# Fitting a minibinder to an archaeal H protein

How can a binder cover exposed hydrophobic side chains while accommodating the charges around them? This site on a probable glycine cleavage system H protein from Archaea poses that problem to a 64-residue minibinder with two helices.

Target: MMIDAIEVASGKFIIKIPRGLLYSQHDTWVREASPAVIGITDYFQLLLGDILYVNLPEEGCEINTAEEIGELESVKAVMGIYSPISGRVVEVNSRIKDEPELLNQNPYGEGWLLKVEPRNFEADTANLMNAEEYAKLVEFKIREEQKRIEKQKSIKK

Starting binder: MIKLYATQDQEYAILSALFVRERNLKNIIEASGGEDQTAKKALKETQEAIERVMDGALEQVENE

Here is the predicted structure of the unmutated complex.
């Protein structure tokens, strides 16, 4: 069964944004389930490139949307992870600690990060974007990054 | 006109909030059968704000 997703072009890459998830401005997603599932978006992994290291909270930890809960490291950067919801971590994806490339290959499936028992799912998700809204934000982010790159080139002249 | 400055994260926060507000206003208008004129005005203002932010109305904070 094919994933129903919006596609956004970034040069020669296609960024997929599945419908049916909710998205944060920090490029994380949440799937409503019991427990809820969270991960990074296709855009997030594209920004980082090949992910080498993953640092996540442990099972049983309480997490909050306002706090950095972990980080991902590539050769290009270290980027913080911000959860789209608050709650208790009930499962951590044990595969991504050994196989961080799953985050690049399948961020919406096998590359999930955490399963969370939400403190108040409805309140937290009221401020999240659907796929169509997140796609607009991704397009804006791509344009802003391109402007930044072009500005750097003109300064070097 | 007043010049406003924002970091990239602030721009993203502003846009995401405006997108959610736009959705909520559309839902309110639909629930009223198209008769909530206050919500319609707010929707137009919200859509204009989105357009302006996406067109570069906010100056990115850079140095100093």
């Amino acid at each position: 069964m094919m994933i129903d997703a919006i596609e956004v072009a970034s040069g020669k890459f296609i960024i997929k944004i599945p419908r049916g998830l909710l998205y944060s401005q920090h490029d994380t997603w949440v799937r409503e389930a019991s427990p809820a599932v969270i991960g990074i978006t296709d855009y997030f992994q594209l920004l980082l490139g090949d992910i080498l290291y993953v640092n996540l909270p442990e099972e049983g930890c309480e997490i909050n949307t306002a706090e950095e809960i972990g980080e991902l490291e590539s050769v290009k950067a270290v980027m913080g992870i911000y959860s789209p919801i608050s709650g208790r971590v009930v499962e951590v994806n044990s595969r991504i600690k050994d196989e961080p490339e799953l985050l690049n290959q399948n961020p919406y499936g096998e590359g999930w990060l955490l399963k969370v028992e939400p403190r108040n799912f409805e309140a937290d998700t009221a401020n999240l974007m659907n796929a169509e809204e997140y796609a607009k934000l991704v397009e804006f982010k791509i344009r802003e990054e391109q402007k930044r790159i072009e500005k750097q080139k003109s300064i070097k002249k | 006109m007043i010049k406003l400055y924002a970091t990239q994260d602030q721009e993203y926060a502003i846009l995401s909030a405006l997108f959610v507000r736009e959705r909520n206003l559309k839902n309110i208008i639909e629930a009223s059968g198209g008769e909530d004129q206050t919500a319609k005005k707010a929707l137009k203002e919200t859509q204009e704000a989105i357009e302006r932010v996406m067109d570069g109305a906010l100056e990115q904070v850079e140095n100093e």

The target's Met129, Leu137 and Phe140 lie among charged residues such as Glu133, Lys136 and Glu144. Throughout, Gln25, His26 and residues numbered above 100 belong to the target, and all others to the binder. Every structure here is modelled, and every binding effect is predicted from those models rather than measured.

## Variant 1

Problem: Is changing alanine 13 to glutamate, phenylalanine 19 to lysine and glutamate 62 to alanine expected to increase affinity?

Solution: No; a large decrease is expected, and the binder has no reliable placement. Phe19, on the first helix, originally rests against Glu133, Lys136 and Leu137. Replacing its ring with a charge plausibly spoils that packing, though the other edits may contribute.

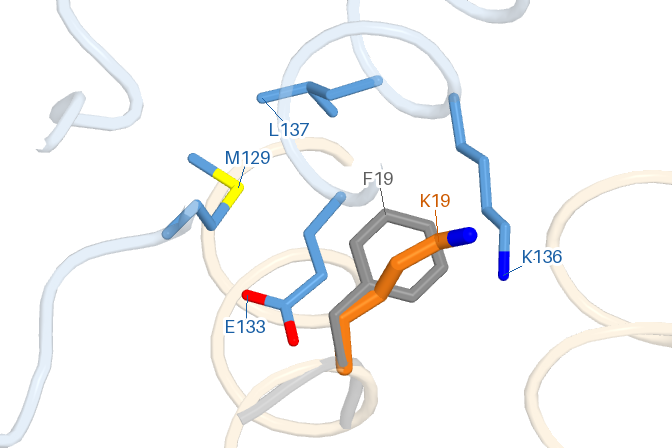
Phenylalanine 19 (gray) to lysine (orange), overlaid on the earlier pose, with target Glu133, Lys136 and Leu137 in blue. Throughout, dashed lines are the polar contacts of just the one model drawn; some don't hold up in repeat predictions, and the text doesn't count them.

## Variant 2

Problem: Is predicted binding diminished by changing tyrosine 5 to lysine, glutamate 11 to tryptophan and serine 16 to alanine?

Solution: No, it is about the same. Loop position 5 makes no steady contact, Trp11 only grazes Phe140 where glutamate packed, and Ala16 still meets Met129. The start remains the best design so far.

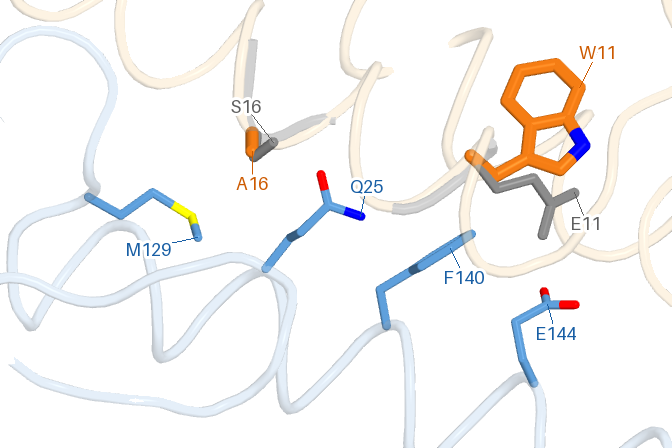
Glutamate 11 to tryptophan and serine 16 to alanine, with target Met129 and Phe140.

## Variant 3

Problem: Does changing tyrosine 12 to asparagine, phenylalanine 19 to glutamate and arginine 23 to tyrosine improve predicted binding?

Solution: No, it makes it far worse, and no convincing complex emerges. The edits remove two rings from Leu137 and Arg23's salt bridge to Glu133. Glu19 may also repel that target glutamate.

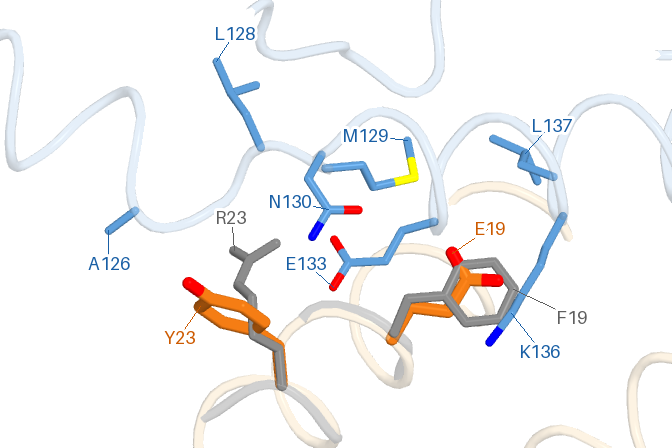
Phenylalanine 19 to glutamate and arginine 23 to tyrosine, overlaid on the earlier pose beside target Glu133 and Leu137.

## Variant 4

Problem: Could you tell me whether changing glutamine 8 to methionine, glutamate 11 to methionine and methionine 54 to tyrosine improves affinity?

Solution: No, predicted affinity is steady. Both new methionines lean on Glu144, and Tyr54, on the second helix, keeps the Phe140 contact while hydrogen-bonding to Lys136's backbone. These added contacts bring no evident gain, and the edits are dropped.

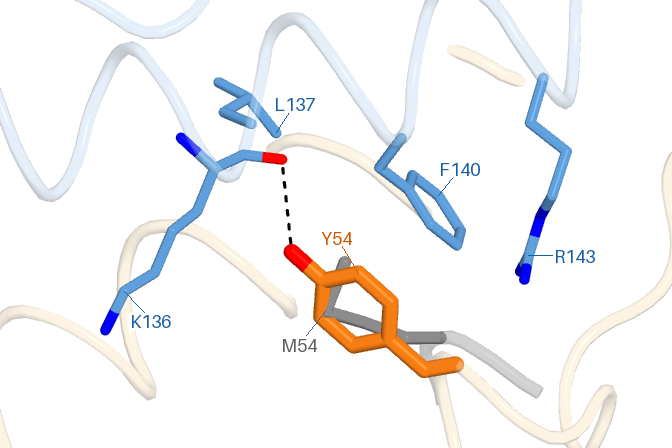
Methionine 54 to tyrosine, with target Lys136, Phe140 and Arg143.

## Variant 5

Problem: Is changing aspartate 9 to glutamate, glutamate 11 to tyrosine and alanine 13 to serine expected to increase affinity?

Solution: Yes, an increase is expected. Tyr11 makes no steady contact, but a negative charge near Glu144 is gone, and Gln8 and Tyr12 now hydrogen-bond to that residue. Positions 9 and 13 meet Gln25 as before. Reduced repulsion may help, yet variants 2 and 4 also remove the charge without gain. All three edits carry forward.

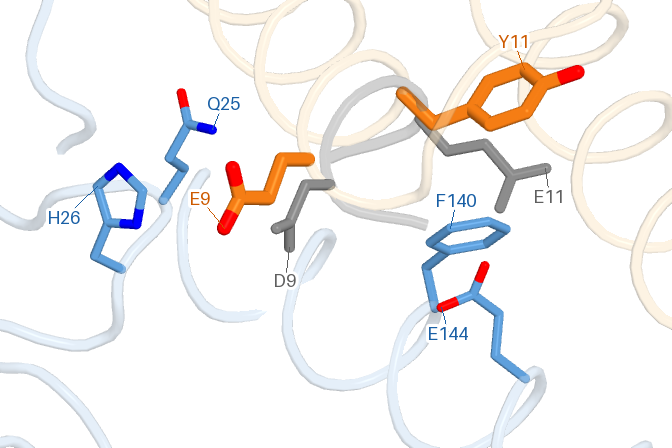
Aspartate 9 to glutamate and glutamate 11 to tyrosine, with target Gln25, Phe140 and Glu144.

## Variant 6

Problem: Is predicted binding diminished by changing glutamine 8 to methionine, valine 61 to leucine and glutamate 64 to aspartate?

Solution: No, it is essentially unchanged. Met8 trades a hydrogen bond to Glu144 for packing, Leu61 leaves Lys147 but gains a backbone hydrogen bond to Lys151, and position 64 keeps its own. The trades may cancel, and none is kept.

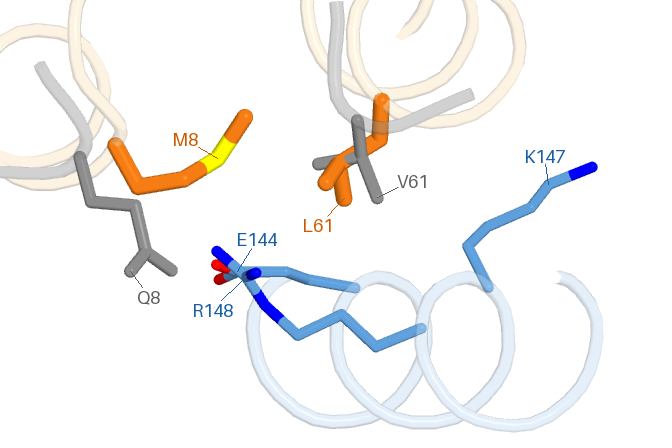
Valine 61 to leucine and glutamine 8 to methionine, with target Glu144, Lys147 and Arg148.

## Variant 7

Problem: Does changing tyrosine 12 to leucine, serine 13 to asparagine and leucine 58 to tyrosine improve predicted binding?

Solution: No, it becomes much worse. Leu12 still covers Leu137 and Phe140 but has no hydroxyl for Glu144. Tyr58 only brushes the target, whereas Leu58 nestles among Phe140, Arg143, Glu144 and Lys147. New hydrogen bonds to Gln25 apparently cannot compensate.

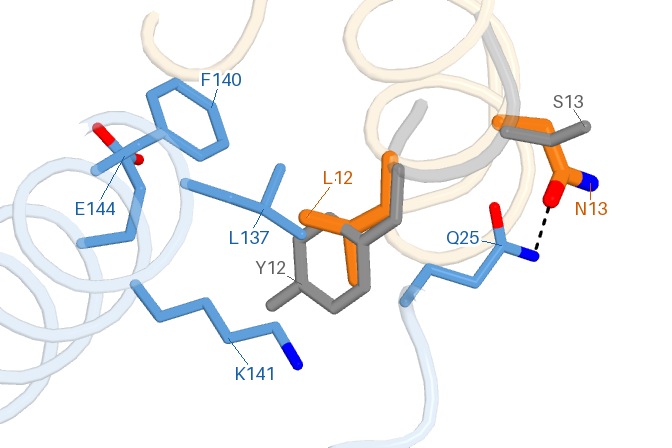
Tyrosine 12 to leucine and serine 13 to asparagine, with target Gln25, Phe140 and Glu144.

## Variant 8

Problem: Would you tell me whether changing leucine 15 to glutamate, glutamate 22 to arginine and arginine 23 to lysine improves affinity?

Solution: No, predicted affinity drops sharply, leaving the binder's position uncertain. Glu15 would put a charge against Leu137 and Phe140, where leucine packs, and Arg22 would turn a salt bridge with Lys136 into likely repulsion. Lys23 may also replace arginine's hydrogen bonding poorly.

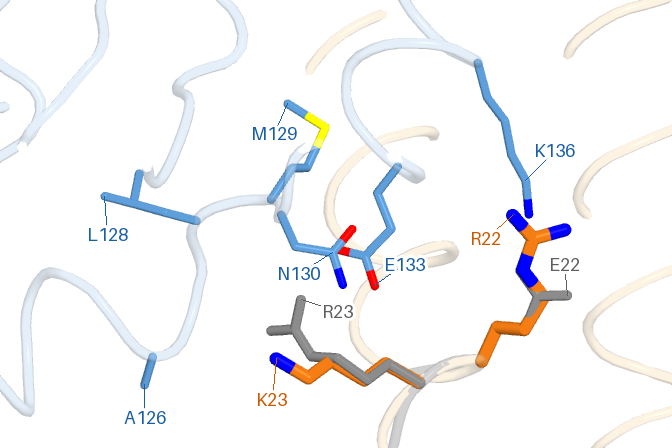
Arginine 23 to lysine and glutamate 22 to arginine, overlaid on the earlier pose beside target Glu133 and Lys136.

## Variant 9

Problem: Is changing tyrosine 12 to tryptophan and glutamate 62 to serine expected to increase affinity?

Solution: No; a large decrease is expected. Trp12 keeps Leu137, Phe140 and Lys141 but loses Gln25 and the hydrogen bond to Glu144. Since Glu62 has little contact to lose, tyrosine's shape and hydroxyl are the likelier loss.

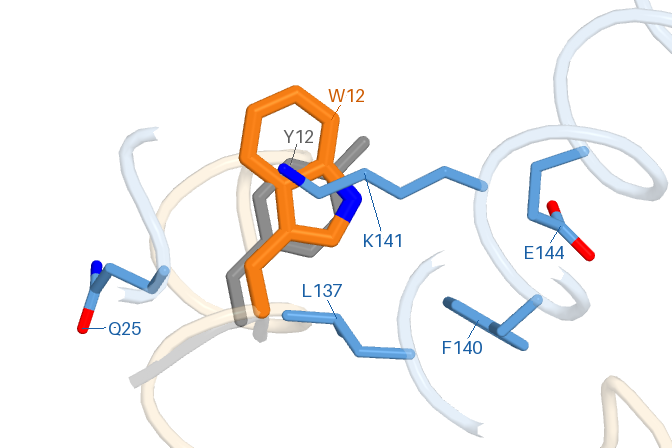
Tyrosine 12 to tryptophan, with target Leu137, Phe140 and Glu144.

## Variant 10

Problem: Is predicted binding diminished by changing glutamate 9 to leucine, tyrosine 12 to leucine and glutamate 64 to tyrosine?

Solution: Yes, greatly diminished. These positions lose their hydrogen bonds to Gln25, Glu144 and Lys151, respectively. Leu12 retains hydrophobic packing, which seems insufficient without those polar links.

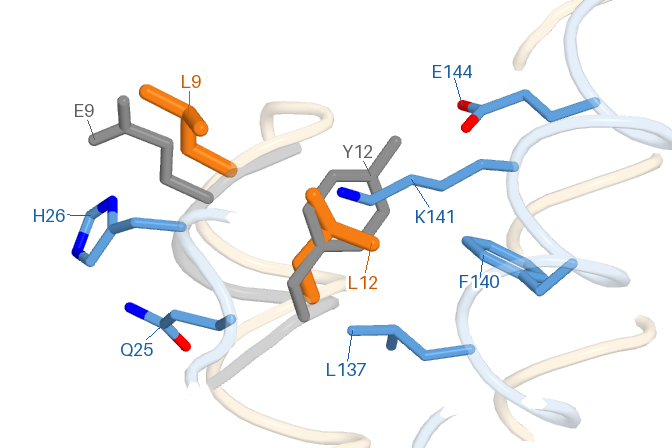
Tyrosine 12 to leucine and glutamate 9 to leucine, with target Gln25, Leu137 and Glu144.

## Variant 11

Problem: Does changing glutamine 8 to serine and valine 61 to isoleucine improve predicted binding?

Solution: Yes. Ser8 hydrogen-bonds to both Glu144 and Arg148, where glutamine bonds only to Glu144; a hydroxyl can donate to one and accept from the other. Ile61 keeps valine's contacts with Glu144, Lys147 and Arg148, perhaps filling the space better. Either edit could be responsible, and both carry forward.

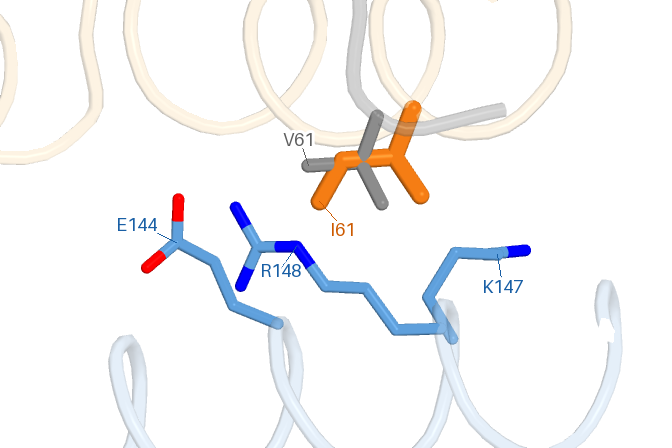
Valine 61 to isoleucine, with target Glu144, Lys147 and Arg148.

## Variant 12

Problem: Could you tell me whether changing serine 13 to alanine, phenylalanine 19 to leucine and isoleucine 61 to valine improves affinity?

Solution: No, predicted affinity drops steeply. Leu19 misses Leu137, Val61 loses steady contact, and Ser8's hydrogen bonds disappear. Earlier designs tolerate Ala13 and Val61, so suspicion falls on the lost ring, though no variant isolates it.

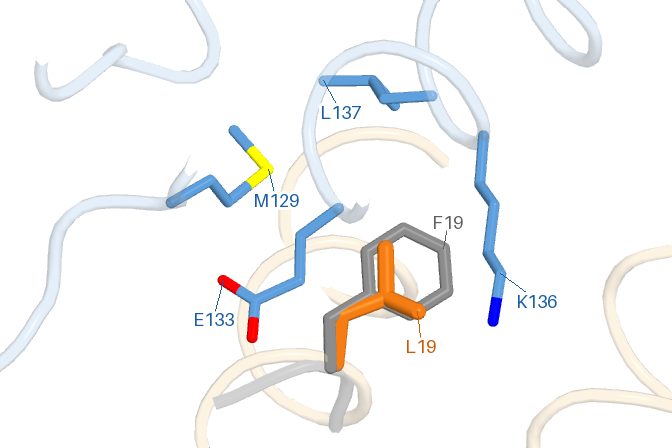
Phenylalanine 19 to leucine, with target Glu133, Lys136 and Leu137.

## Variant 13

Problem: Is changing leucine 15 to tyrosine and leucine 58 to valine expected to increase affinity?

Solution: No; a large decrease is expected, with no dependable bound arrangement. Both leucines touch Phe140 in the best design so far. Tyrosine may crowd that junction, while the shorter valine may fail to fill it.

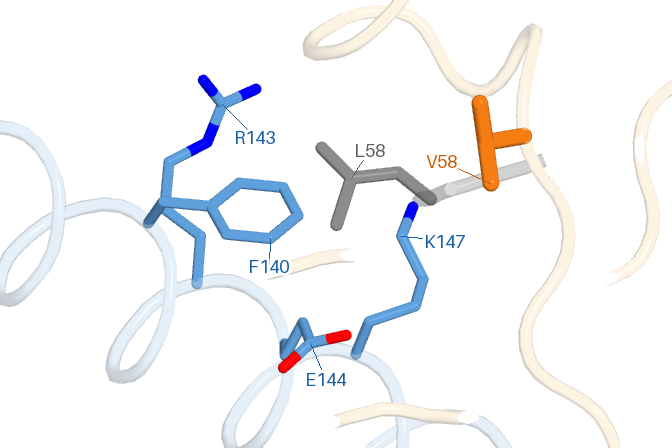
Leucine 58 to valine, overlaid on the earlier pose beside target Phe140, Arg143 and Glu144.

## Variant 14

Problem: Is predicted binding diminished by changing tyrosine 12 to leucine, glutamate 62 to glutamine and asparagine 63 to glutamine?

Solution: Yes, diminished. Leu12 again forfeits Gln25 and Glu144, and neutral Gln62 loses a salt bridge to Lys147 and a backbone hydrogen bond to Lys151. Both edits plausibly matter, while position 63 stays peripheral.

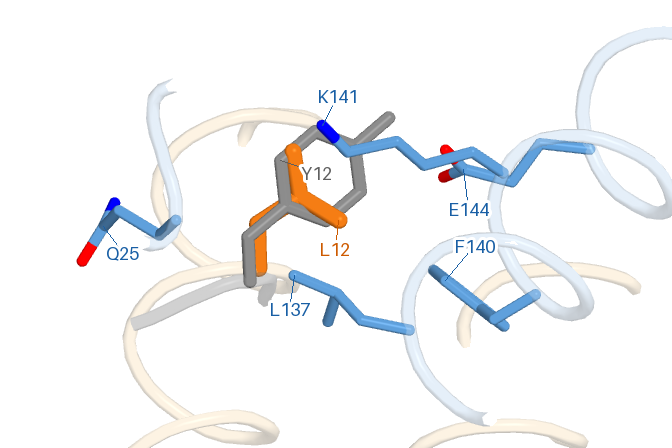
Tyrosine 12 to leucine, with target Gln25, Phe140 and Glu144.

## Variant 15

Problem: Does changing leucine 15 to alanine and leucine 58 to alanine improve predicted binding?

Solution: No, it becomes far worse. Ala15 keeps Phe140 but loses Leu137, and Ala58 retains only Lys147. Methyl groups probably leave gaps that a new salt bridge from Glu64 to Arg148 cannot offset.

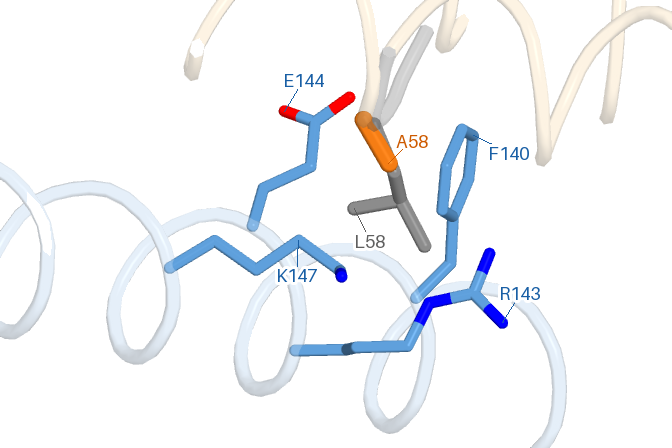
Leucine 58 to alanine, with target Phe140, Glu144 and Lys147.

## Variant 16

Problem: Would you tell me whether changing tyrosine 5 to lysine, glutamine 10 to glutamate and serine 16 to threonine improves affinity?

Solution: Yes, predicted affinity improves. Thr16 keeps serine's contact with Met129, which Phe19 now also reaches. Threonine's extra methyl may tighten this corner, although positions 5 and 10, lacking steady target contacts, could act indirectly. All three edits are kept.

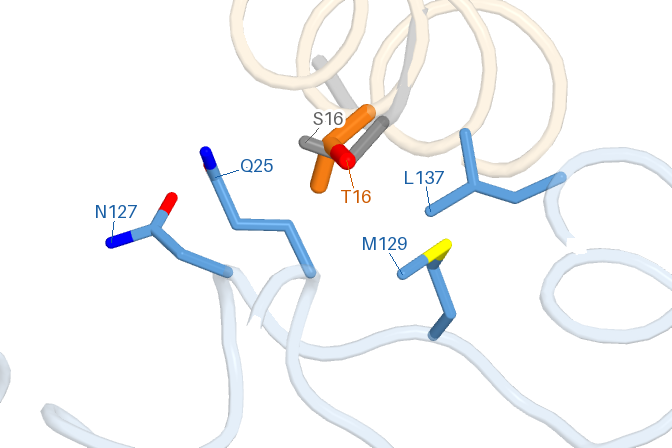
Serine 16 to threonine, with target Asn127, Met129 and Leu137.

## What this target wants

Variant 16, which inherits the edits of variants 5 and 11, is the best overall and is predicted to bind far better than the start, with a confidently modelled interface.

Final binder: MIKLKATSEEYYSILTALFVRERNLKNIIEASGGEDQTAKKALKETQEAIERVMDGALEQIENE

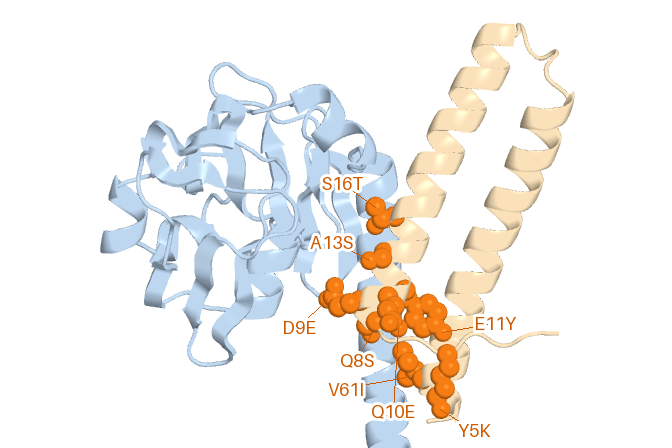
The final complex, with the target pale blue, the binder pale orange and side chains that differ from the start as orange spheres.

The predictions favor a closely fitted hydrophobic centre: leucines at binder positions 15 and 58 against target Phe140, and phenylalanine at 19 spanning Met129 and Leu137, with Thr16 alongside. At 12 they favor tyrosine, which both packs and hydrogen-bonds to Glu144.

Around that centre, they favor a small hydroxyl at 8 for Glu144 and Arg148, isoleucine at 61, and complementary charges, with Glu22 facing Lys136 and Arg23 facing Glu133.

They disfavor charges at 15 or 19, shrinking Phe19, resizing the central leucines and replacing Tyr12. Because every variant combines edits, each of these preferences remains an inference.